Scientist: What surface of the target does this antibody Fv cover?

Colleague: It covers a largely acidic patch of strands, loops and a short stretch of helix on a DUF306 domain-containing protein from Corynebacterium. Every structure and outcome here is computed, and none is measured.

Scientist: The target sequence is MRRALPAASLLVLTACAPAPSWQVVSVRADEDLPATKMSPARVRIDDHSFAGTTGCADISGVYDGDTDVTLSQVQVGDPGDCAGWARHTHDQLTELIVDGAALHLTRPADYELVLVDADGRTVRLMR

The starting design, numbered sequentially along each chain, is VH: EVKLQESGPSLVKPSQTLSLTCSVTGDSISRGRWSWIRQFPGNRLEYMGFVNSRGRTRYNPSLKSRISITRDTSKNQYYLDLNSVTTEDTAVYYCANRQRDYWGQGTTVTVSS VL: DIELTQSPATLSVTPGNSVSISCRASQSLLFDDAIYLLFWYQQKSHESPRLLIKYNSTLVSGIPSRFSGSGSGTDFTLSINSVETEDLAVYFCQQTYSYPKTFGGGTKLEIK

Predicted structure:
């Protein structure tokens, strides 16, 4: 009469494999400022959601679409006293990654994603 | 459903300052990039400049520092000031958000004695 | 500044025929080896511009499929297959590759 709990627990454990982590390798969201370089900013992208860090704060949200994506539910934590290169990356990422942002996604390689908006502002991600 | 609506005078005298307001509903101007674009008689379009989420601006060099774009996030409005106008500034003025491809309806401004 | 040269300046067509409008850029608009930052707008009399084509070749949702964009490098084309009377408008290309963002001079499509 008792169901096998171990089997359900095993399925849950196998389903918890982490999504691939993408490193932000460049951001250009303000034409008057230099593009970012390699930074601690990283995101995991899984099933129409993303979550990670700007290097200064947590960042998360959801997206709709495949090649032409629209972002929603974008949340950005408080960067606090974050400064320097990490703050430069944070400021540029959060200028572009906002609710309602419309981005075009390209995949130059399996390990590379490029997001670009209508003004040519970009985020490049690698894994 | 973002709406942008221009307002301001339809007639400005030469040498005066042209001042326009863009009222935005359905989105917050504290995020993104908010622009002014004008269209001259004969259809030519000119991108004038923008203000971004940090209040930073970038202007078309053709306007020779005559231009100022400012904002008031508490009113959800942004503004165009164009100094020392001449008859060559006669145009339809649009506010726009290019990330979301929204345009206002445009407002015609005539510069004449 | 990147110049966009549109041709022809005016185009007259009988409904049902097809037309092509050319936009030539003074330099390549291929951004980051990935995408063309070239856009096509339609502007009907007394209206604001309306986006038809983004990134050279991507049709905006809700735009009729008789509109298409093609080209590469510096040479781009807006095509209208089987023109309809409501297509009477001025058509503009625009680049966002570099600042200042610039527009082509426009092509007026007239219906015979």
């Amino acid at each position: 009469m008792r169901r096998a709990l171990p089997a359900a627990s095993l399925l849950v454990l196998t389903a918890c494999a982490p999504a691939p982590s993408w490193q932000v390798v460049s951001v250009r969201a303000d034409e008057d400022l230099p593009a970012t370089k390699m930074s601690p900013a990283r995101v995991r992208i899984d099933d129409h959601s993303f979550a990670g860090t700007t290097g200064c704060a947590d960042i998360s949200g959801v997206y709709d679409g495949d090649t032409d994506v629209t972002l929603s539910q974008v949340q950005v934590g408080d960067p606090g006293d974050c400064a320097g290169w990490a703050r430069h990356t944070h400021d540029q990422l959060t200028e572009l990654i906002v609710d309602g942002a419309a981005l075009h996604l390209t995949r130059p390689a399996d390990y590379e994603l490029v997001l670009v908006d209508a003004d040519g502002r970009t985020v490049r991600l690698m894994r | 459903e973002v709406k942008l609506q221009e307002s301001g005078p339809s007639l400005v005298k030469p040498s005066q300052t042209l001042s326009l307001t863009c009222s935005v509903t359905g989105d917050s101007i504290s995020r993104g990039r908010w622009s002014w674009i004008r269209q001259f008689p004969g259809n030519r379009l000119e991108y004038m400049g923008f203000v971004n989420s940090r209040g930073r601006t970038r202007y078309n060099p053709s306007l020779k520092s005559r231009i100022s774009i400012t904002r008031d996030t508490s009113k959800n409005q942004y503004y165009l000031d164009l100094n020392s106008v001449t008859t060559e500034d006669t145009a339809v003025y649009y506010c726009a958000n290019r990330q979301r491809d929204y345009w206002g309806q445009g407002t015609t401004v005539t510069v004449s004695s | 500044d990147i110049e966009l040269t549109q041709s022809p300046a005016t185009l007259s067509v009988t409904p049902g025929n097809s037309v092509s409008i050319s936009c030539r850029a003074s330099q390549s608009l291929l951004f980051d080896d990935a995408i063309y930052l070239l856009f096509w707008y339609q502007q009907k009399s007394h209206e604001s511009p309306r986006l038809l084509i983004k990134y050279n070749s991507t049709l905006v949702s809700g735009i009729p499929s008789r509109f298409s964009g093609s080209g590469s490098g510096t040479d781009f084309t807006l095509s209208i297959n089987s023109v309809e009377t409501e297509d009477l408008a001025v058509y503009f290309c625009q680049q966002t590759y570099s600042y200042p963002k610039t527009f082509g001079g426009g092509t007026k499509l007239e219906i015979k």

What happens if VH arginine 58 goes to histidine?

Colleague: Predicted binding is unchanged. Arg58 forms a salt bridge with target Asp32. Histidine hydrogen-bonds to it instead and rests against target Glu31 and Asp32, while VH Arg56 picks up the bridge, perhaps compensating. The starting design remains the incumbent, our best so far.

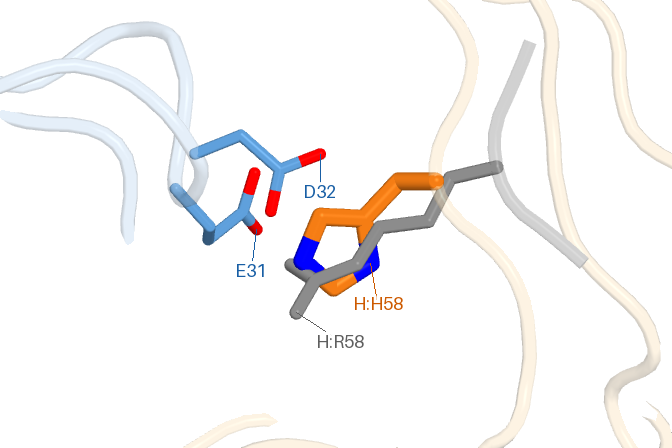
VH arginine 58 to histidine near target Glu31 and Asp32, with the old side chain gray, the new one orange and target residues blue. Here and below, any dashes link polar atoms that lie close in one sampled model; the discussion ignores those that don't recur across predictions.

Scientist: And VH arginine 33 to aspartate?

Colleague: That is predicted to destabilize the complex. Arg33 pairs with target Glu31 and Asp119, despite lying against the like-charged Arg121. The variant has no reliable pose, but an aspartate would presumably repel both acids.

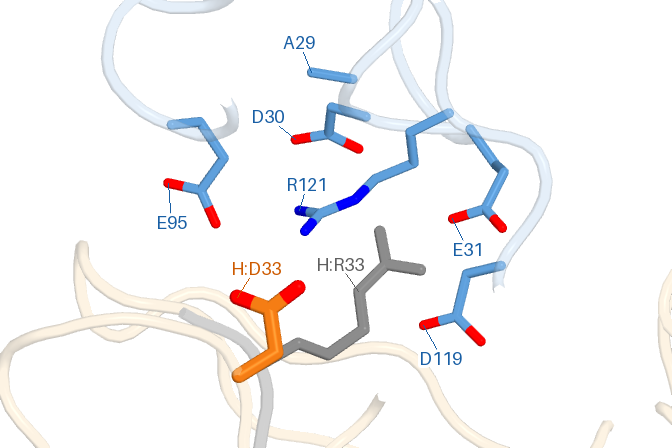
VH arginine 33 to aspartate, overlaid on the incumbent's pose, near target Glu31, Asp119 and Arg121.

Scientist: How about VL threonine 96 to leucine?

Colleague: Predicted binding is reduced. Thr96, in CDR-L3, hydrogen-bonds to the backbone of target Ala118 and touches Asp119. The variant cannot be placed with confidence, though losing the hydroxyl and adding bulk could both matter.

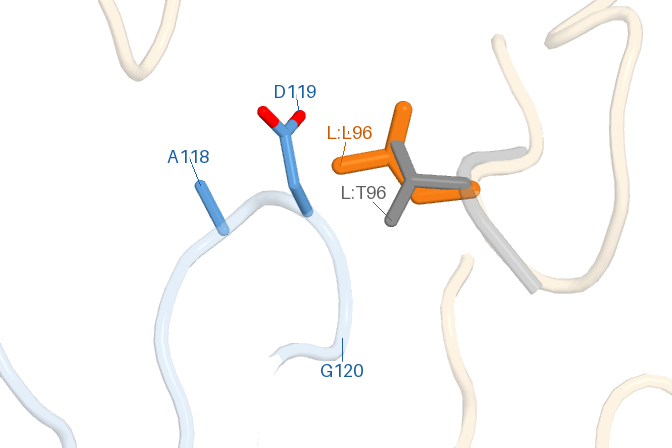
VL threonine 96 to leucine, overlaid on the incumbent's pose, near target Ala118, Asp119 and Gly120.

Scientist: What does VL phenylalanine 39 to glutamate do?

Colleague: The modelled interface deteriorates. The ring sits against target Ala118. The variant's pose is uncertain, but glutamate probably suits that nonpolar contact poorly, especially on an acidic loop.

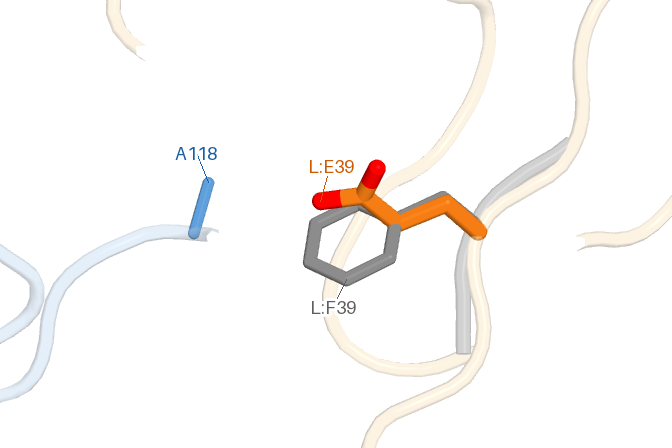
VL phenylalanine 39 to glutamate, overlaid on the incumbent's pose, near target Ala118.

Scientist: And VL tyrosine 55 to histidine?

Colleague: The predicted effect is negative. Tyr55, in CDR-L2, lies against target His104, Asp117 and Ala118, and hydrogen-bonds to the backbone from Val116 to Ala118. No dependable pose emerges; the shorter histidine may be unable to reach those partners.

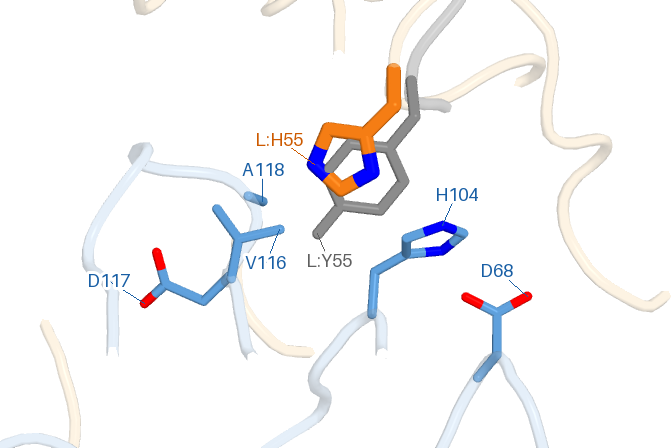
VL tyrosine 55 to histidine, overlaid on the incumbent's pose, near target His104, Val116, Asp117 and Ala118.

Scientist: What about VL phenylalanine 31 to lysine?

Colleague: Predicted binding is improved, and this variant becomes the incumbent. Phe31, in CDR-L1, presses against target Val116, Gly120 and Thr122, whereas lysine only grazes Gly120 and Thr122. The contacts don't explain the gain, though the rigid ring may be an awkward fit.

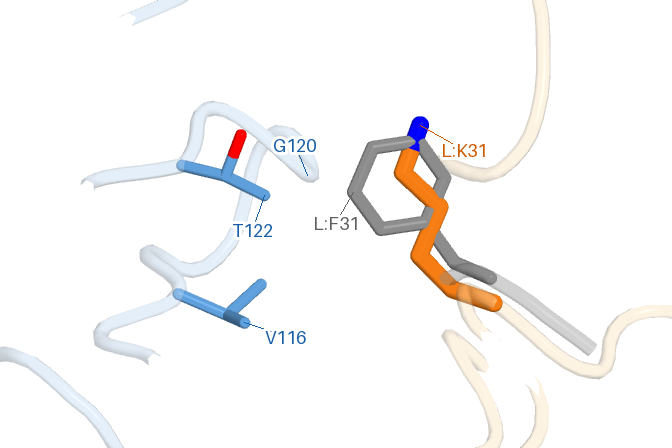
VL phenylalanine 31 to lysine near target Val116, Gly120 and Thr122.

Scientist: With Lys31 in place, how does VL threonine 58 to valine fare?

Colleague: The predicted effect is neutral, so the incumbent stays. Threonine skims target Asp68 and His104, and the similarly shaped valine settles against Asp68. The hydroxyl seems to contribute little.

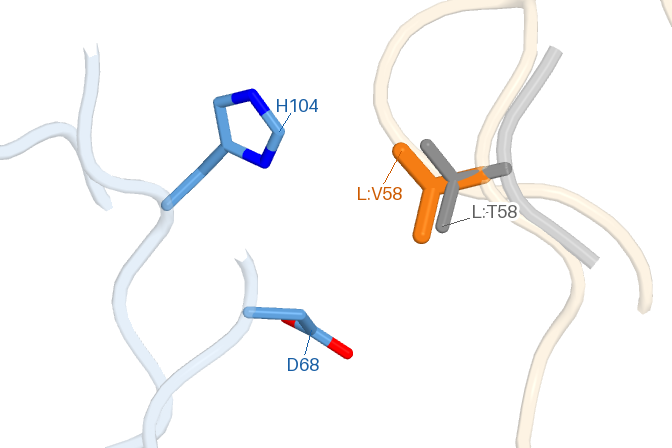
VL threonine 58 to valine near target Asp68 and His104.

Scientist: And VL lysine 31 to leucine?

Colleague: The modelled interface is about as good, and Lys31 is kept. Leucine rests on target Gly120, which lysine only brushes. Since an uncharged residue does as well, the earlier gain probably owes more to removing the ring than to adding charge.

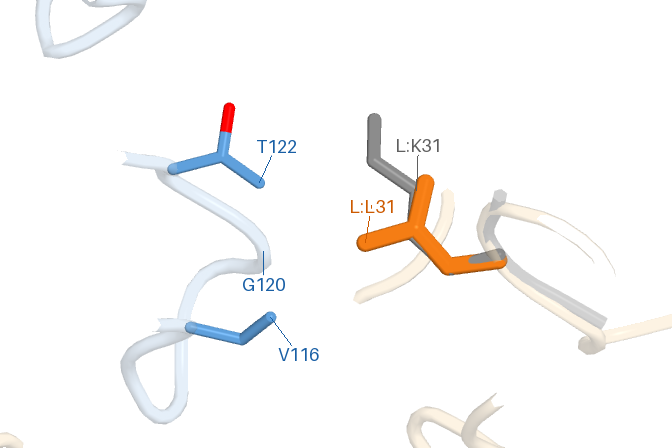
VL lysine 31 to leucine near target Val116, Gly120 and Thr122.

Scientist: What about VH arginine 58 to glutamine?

Colleague: Predicted binding holds steady, and the incumbent stands. Glutamine gives up the bridge to target Asp32, barely reaching it or Glu31. Elsewhere, VL Lys101 gains a bridge to target Glu31, and VH Arg54 loses its bridge to target Asp91. As with histidine, the charge here looks dispensable.

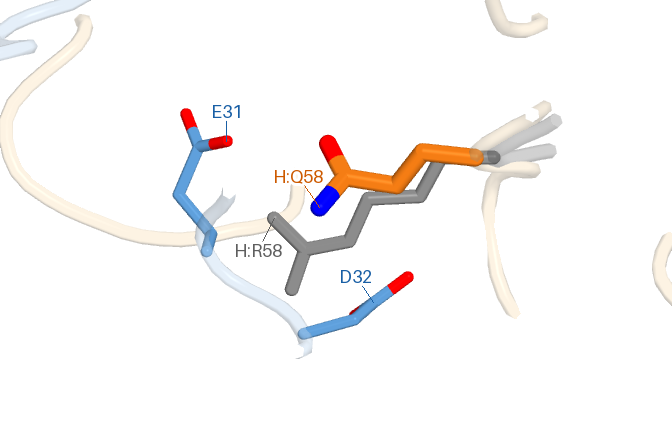
VH arginine 58 to glutamine near target Glu31 and Asp32.

Scientist: And VL threonine 96 to phenylalanine?

Colleague: It is predicted to destabilize the complex. The ring still touches target Ala118 and Asp119, but the backbone hydrogen bond is gone. VH also loses its Arg33 bridge to target Glu31, its Arg54 bridge to Asp91 and its Ser53 hydrogen bond to Glu95. Gains elsewhere, including a bridge from VL Asp32 to target Arg28, apparently fall short. Together with leucine, this suggests a site for a small polar residue.

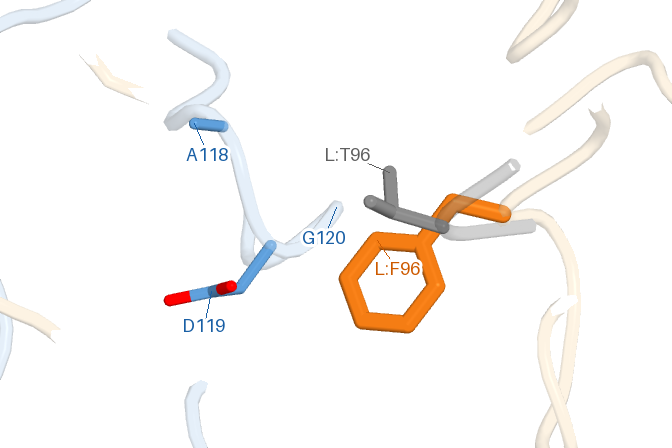
VL threonine 96 to phenylalanine near target Ala118, Asp119 and Gly120.

Scientist: How does VH arginine 98 to lysine do?

Colleague: Predicted binding is unchanged, so arginine stays. This CDR-H3 residue trades a salt bridge with target Asp119 for contact with Ala118. Keeping a positive charge near the acidic loop may be enough.

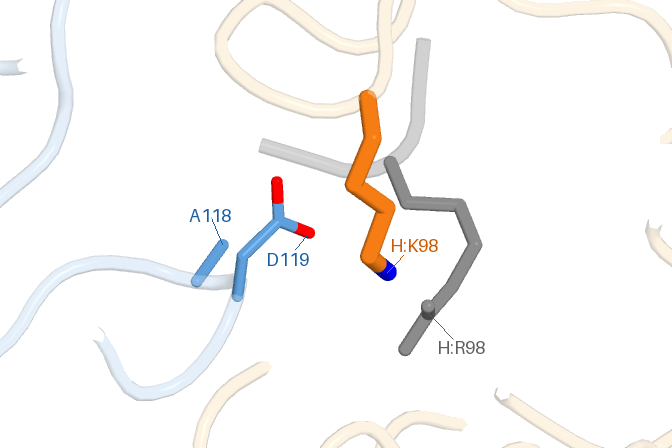
VH arginine 98 to lysine near target Ala118 and Asp119.

Scientist: And VH arginine 54 to asparagine?

Colleague: The modelled interface neither improves nor deteriorates, leaving the incumbent in place. Arg54 lies against target Asp91 in the helix, with a salt bridge and a backbone hydrogen bond. Asparagine loses all that and merely brushes target Glu95, so those contacts seem to add little net stability.

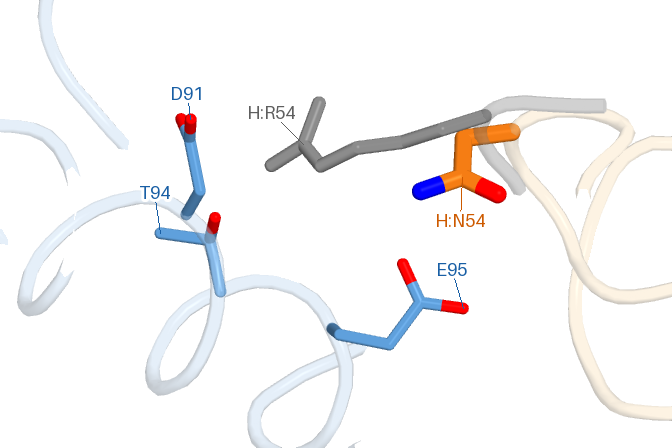
VH arginine 54 to asparagine near target Asp91, Thr94 and Glu95.

Scientist: What happens with VL leucine 37 to tryptophan?

Colleague: Predicted binding is sharply reduced. Leu37, in CDR-L1, sits against target Gly120. The variant finds no trustworthy pose; with the target's backbone so close, there is probably no room for an indole.

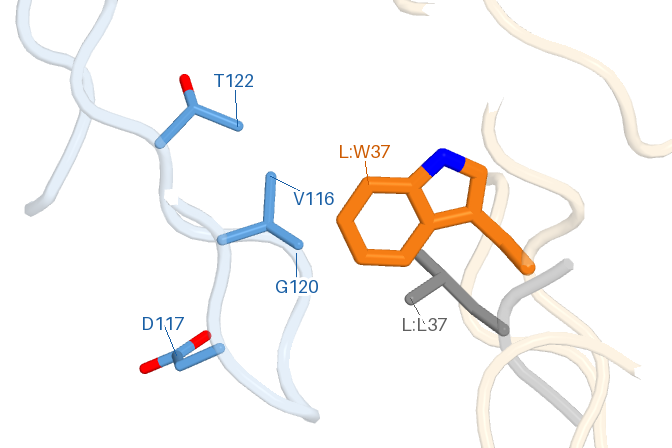
VL leucine 37 to tryptophan, overlaid on the incumbent's pose, near target Val116, Asp117, Gly120 and Thr122.

Scientist: And VL leucine 37 to tyrosine?

Colleague: The predicted effect is strongly negative, again without a credible pose. Replacing leucine's contact on target Gly120 with another large ring likely causes the same crowding.

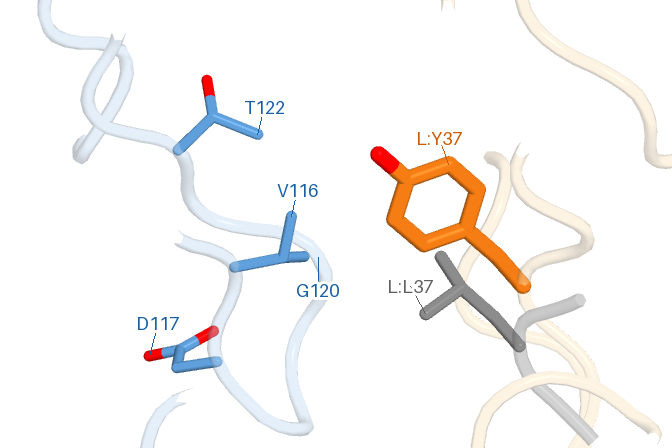
VL leucine 37 to tyrosine, overlaid on the incumbent's pose, near target Val116, Asp117, Gly120 and Thr122.

Scientist: And VL leucine 37 to valine?

Colleague: That is predicted to stabilize the complex, making it the incumbent. Valine only lightly touches target Val116 and Gly120, but its neighbors engage: VL Lys31 hydrogen-bonds to the Gly120 backbone, and VL Asp32 bridges to target Arg28 and hydrogen-bonds to Thr122. VL Tyr55 does lose its packing against target Ala118. The smaller side chain may let CDR-L1 settle more favorably.

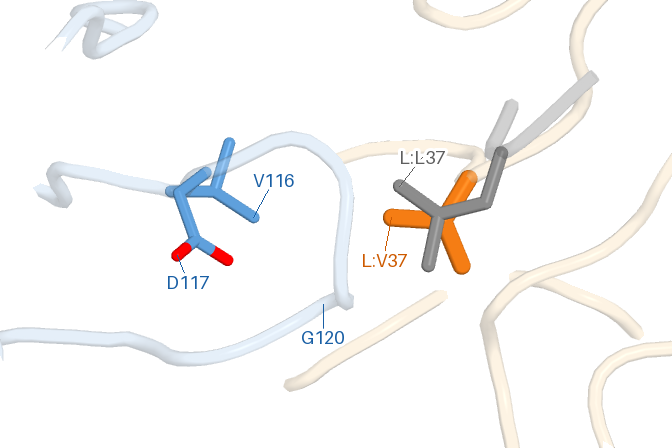
VL leucine 37 to valine near target Val116, Asp117 and Gly120.

Scientist: What about VH glycine 32 to leucine?

Colleague: The modelled interface improves, and the mutation joins the incumbent. Gly32, in CDR-H1, hardly touches target Glu95, while leucine reaches Gly100 and Ala101. It plausibly covers a nonpolar patch that glycine leaves open.

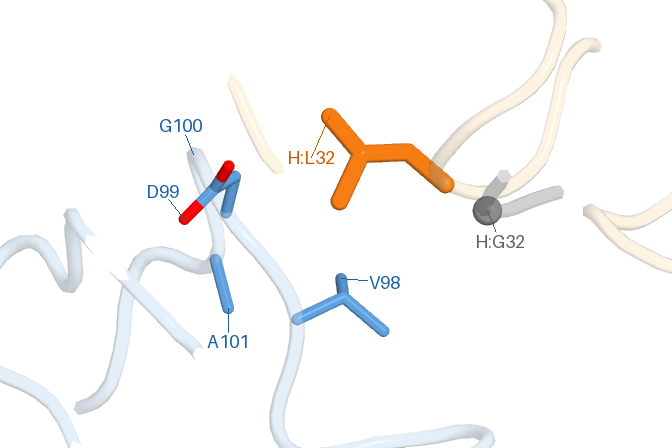
VH glycine 32 to leucine near target Val98, Asp99, Gly100 and Ala101.

Scientist: Which design is best overall?

Colleague: The one combining VL phenylalanine 31 to lysine, VL leucine 37 to valine and VH glycine 32 to leucine. Its predicted binding is greatly improved over the start, and its interface is modelled with confidence.

Its sequence is VH: EVKLQESGPSLVKPSQTLSLTCSVTGDSISRLRWSWIRQFPGNRLEYMGFVNSRGRTRYNPSLKSRISITRDTSKNQYYLDLNSVTTEDTAVYYCANRQRDYWGQGTTVTVSS VL: DIELTQSPATLSVTPGNSVSISCRASQSLLKDDAIYVLFWYQQKSHESPRLLIKYNSTLVSGIPSRFSGSGSGTDFTLSINSVETEDLAVYFCQQTYSYPKTFGGGTKLEIK

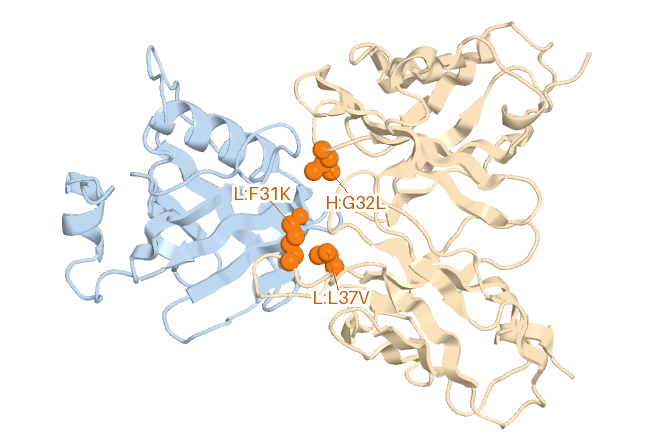
The whole final complex, with the target pale blue, the binder pale orange and side chains that differ from the start as orange spheres.

Scientist: So what does this target want from a binder?

Colleague: The predictions favor a close fit around the target's stretch from Val116 to Gly120. That means tyrosine at VL 55 and a small hydroxyl-bearing residue at VL 96 to hydrogen-bond with its backbone, phenylalanine at VL 39 against Ala118, and arginine at VH 33 between target Glu31 and Asp119. They also favor a compact valine at VL 37, a nonaromatic lysine or leucine at VL 31, and leucine at VH 32 over target Gly100 and Ala101.

VH 54, 58 and 98 and VL 58 tolerate the substitutions tried, so a modelled salt bridge is not necessarily essential. The predictions argue against acids at VH 33 or VL 39, histidine at VL 55, bulky nonpolar residues at VL 96 and, above all, large rings at VL 37.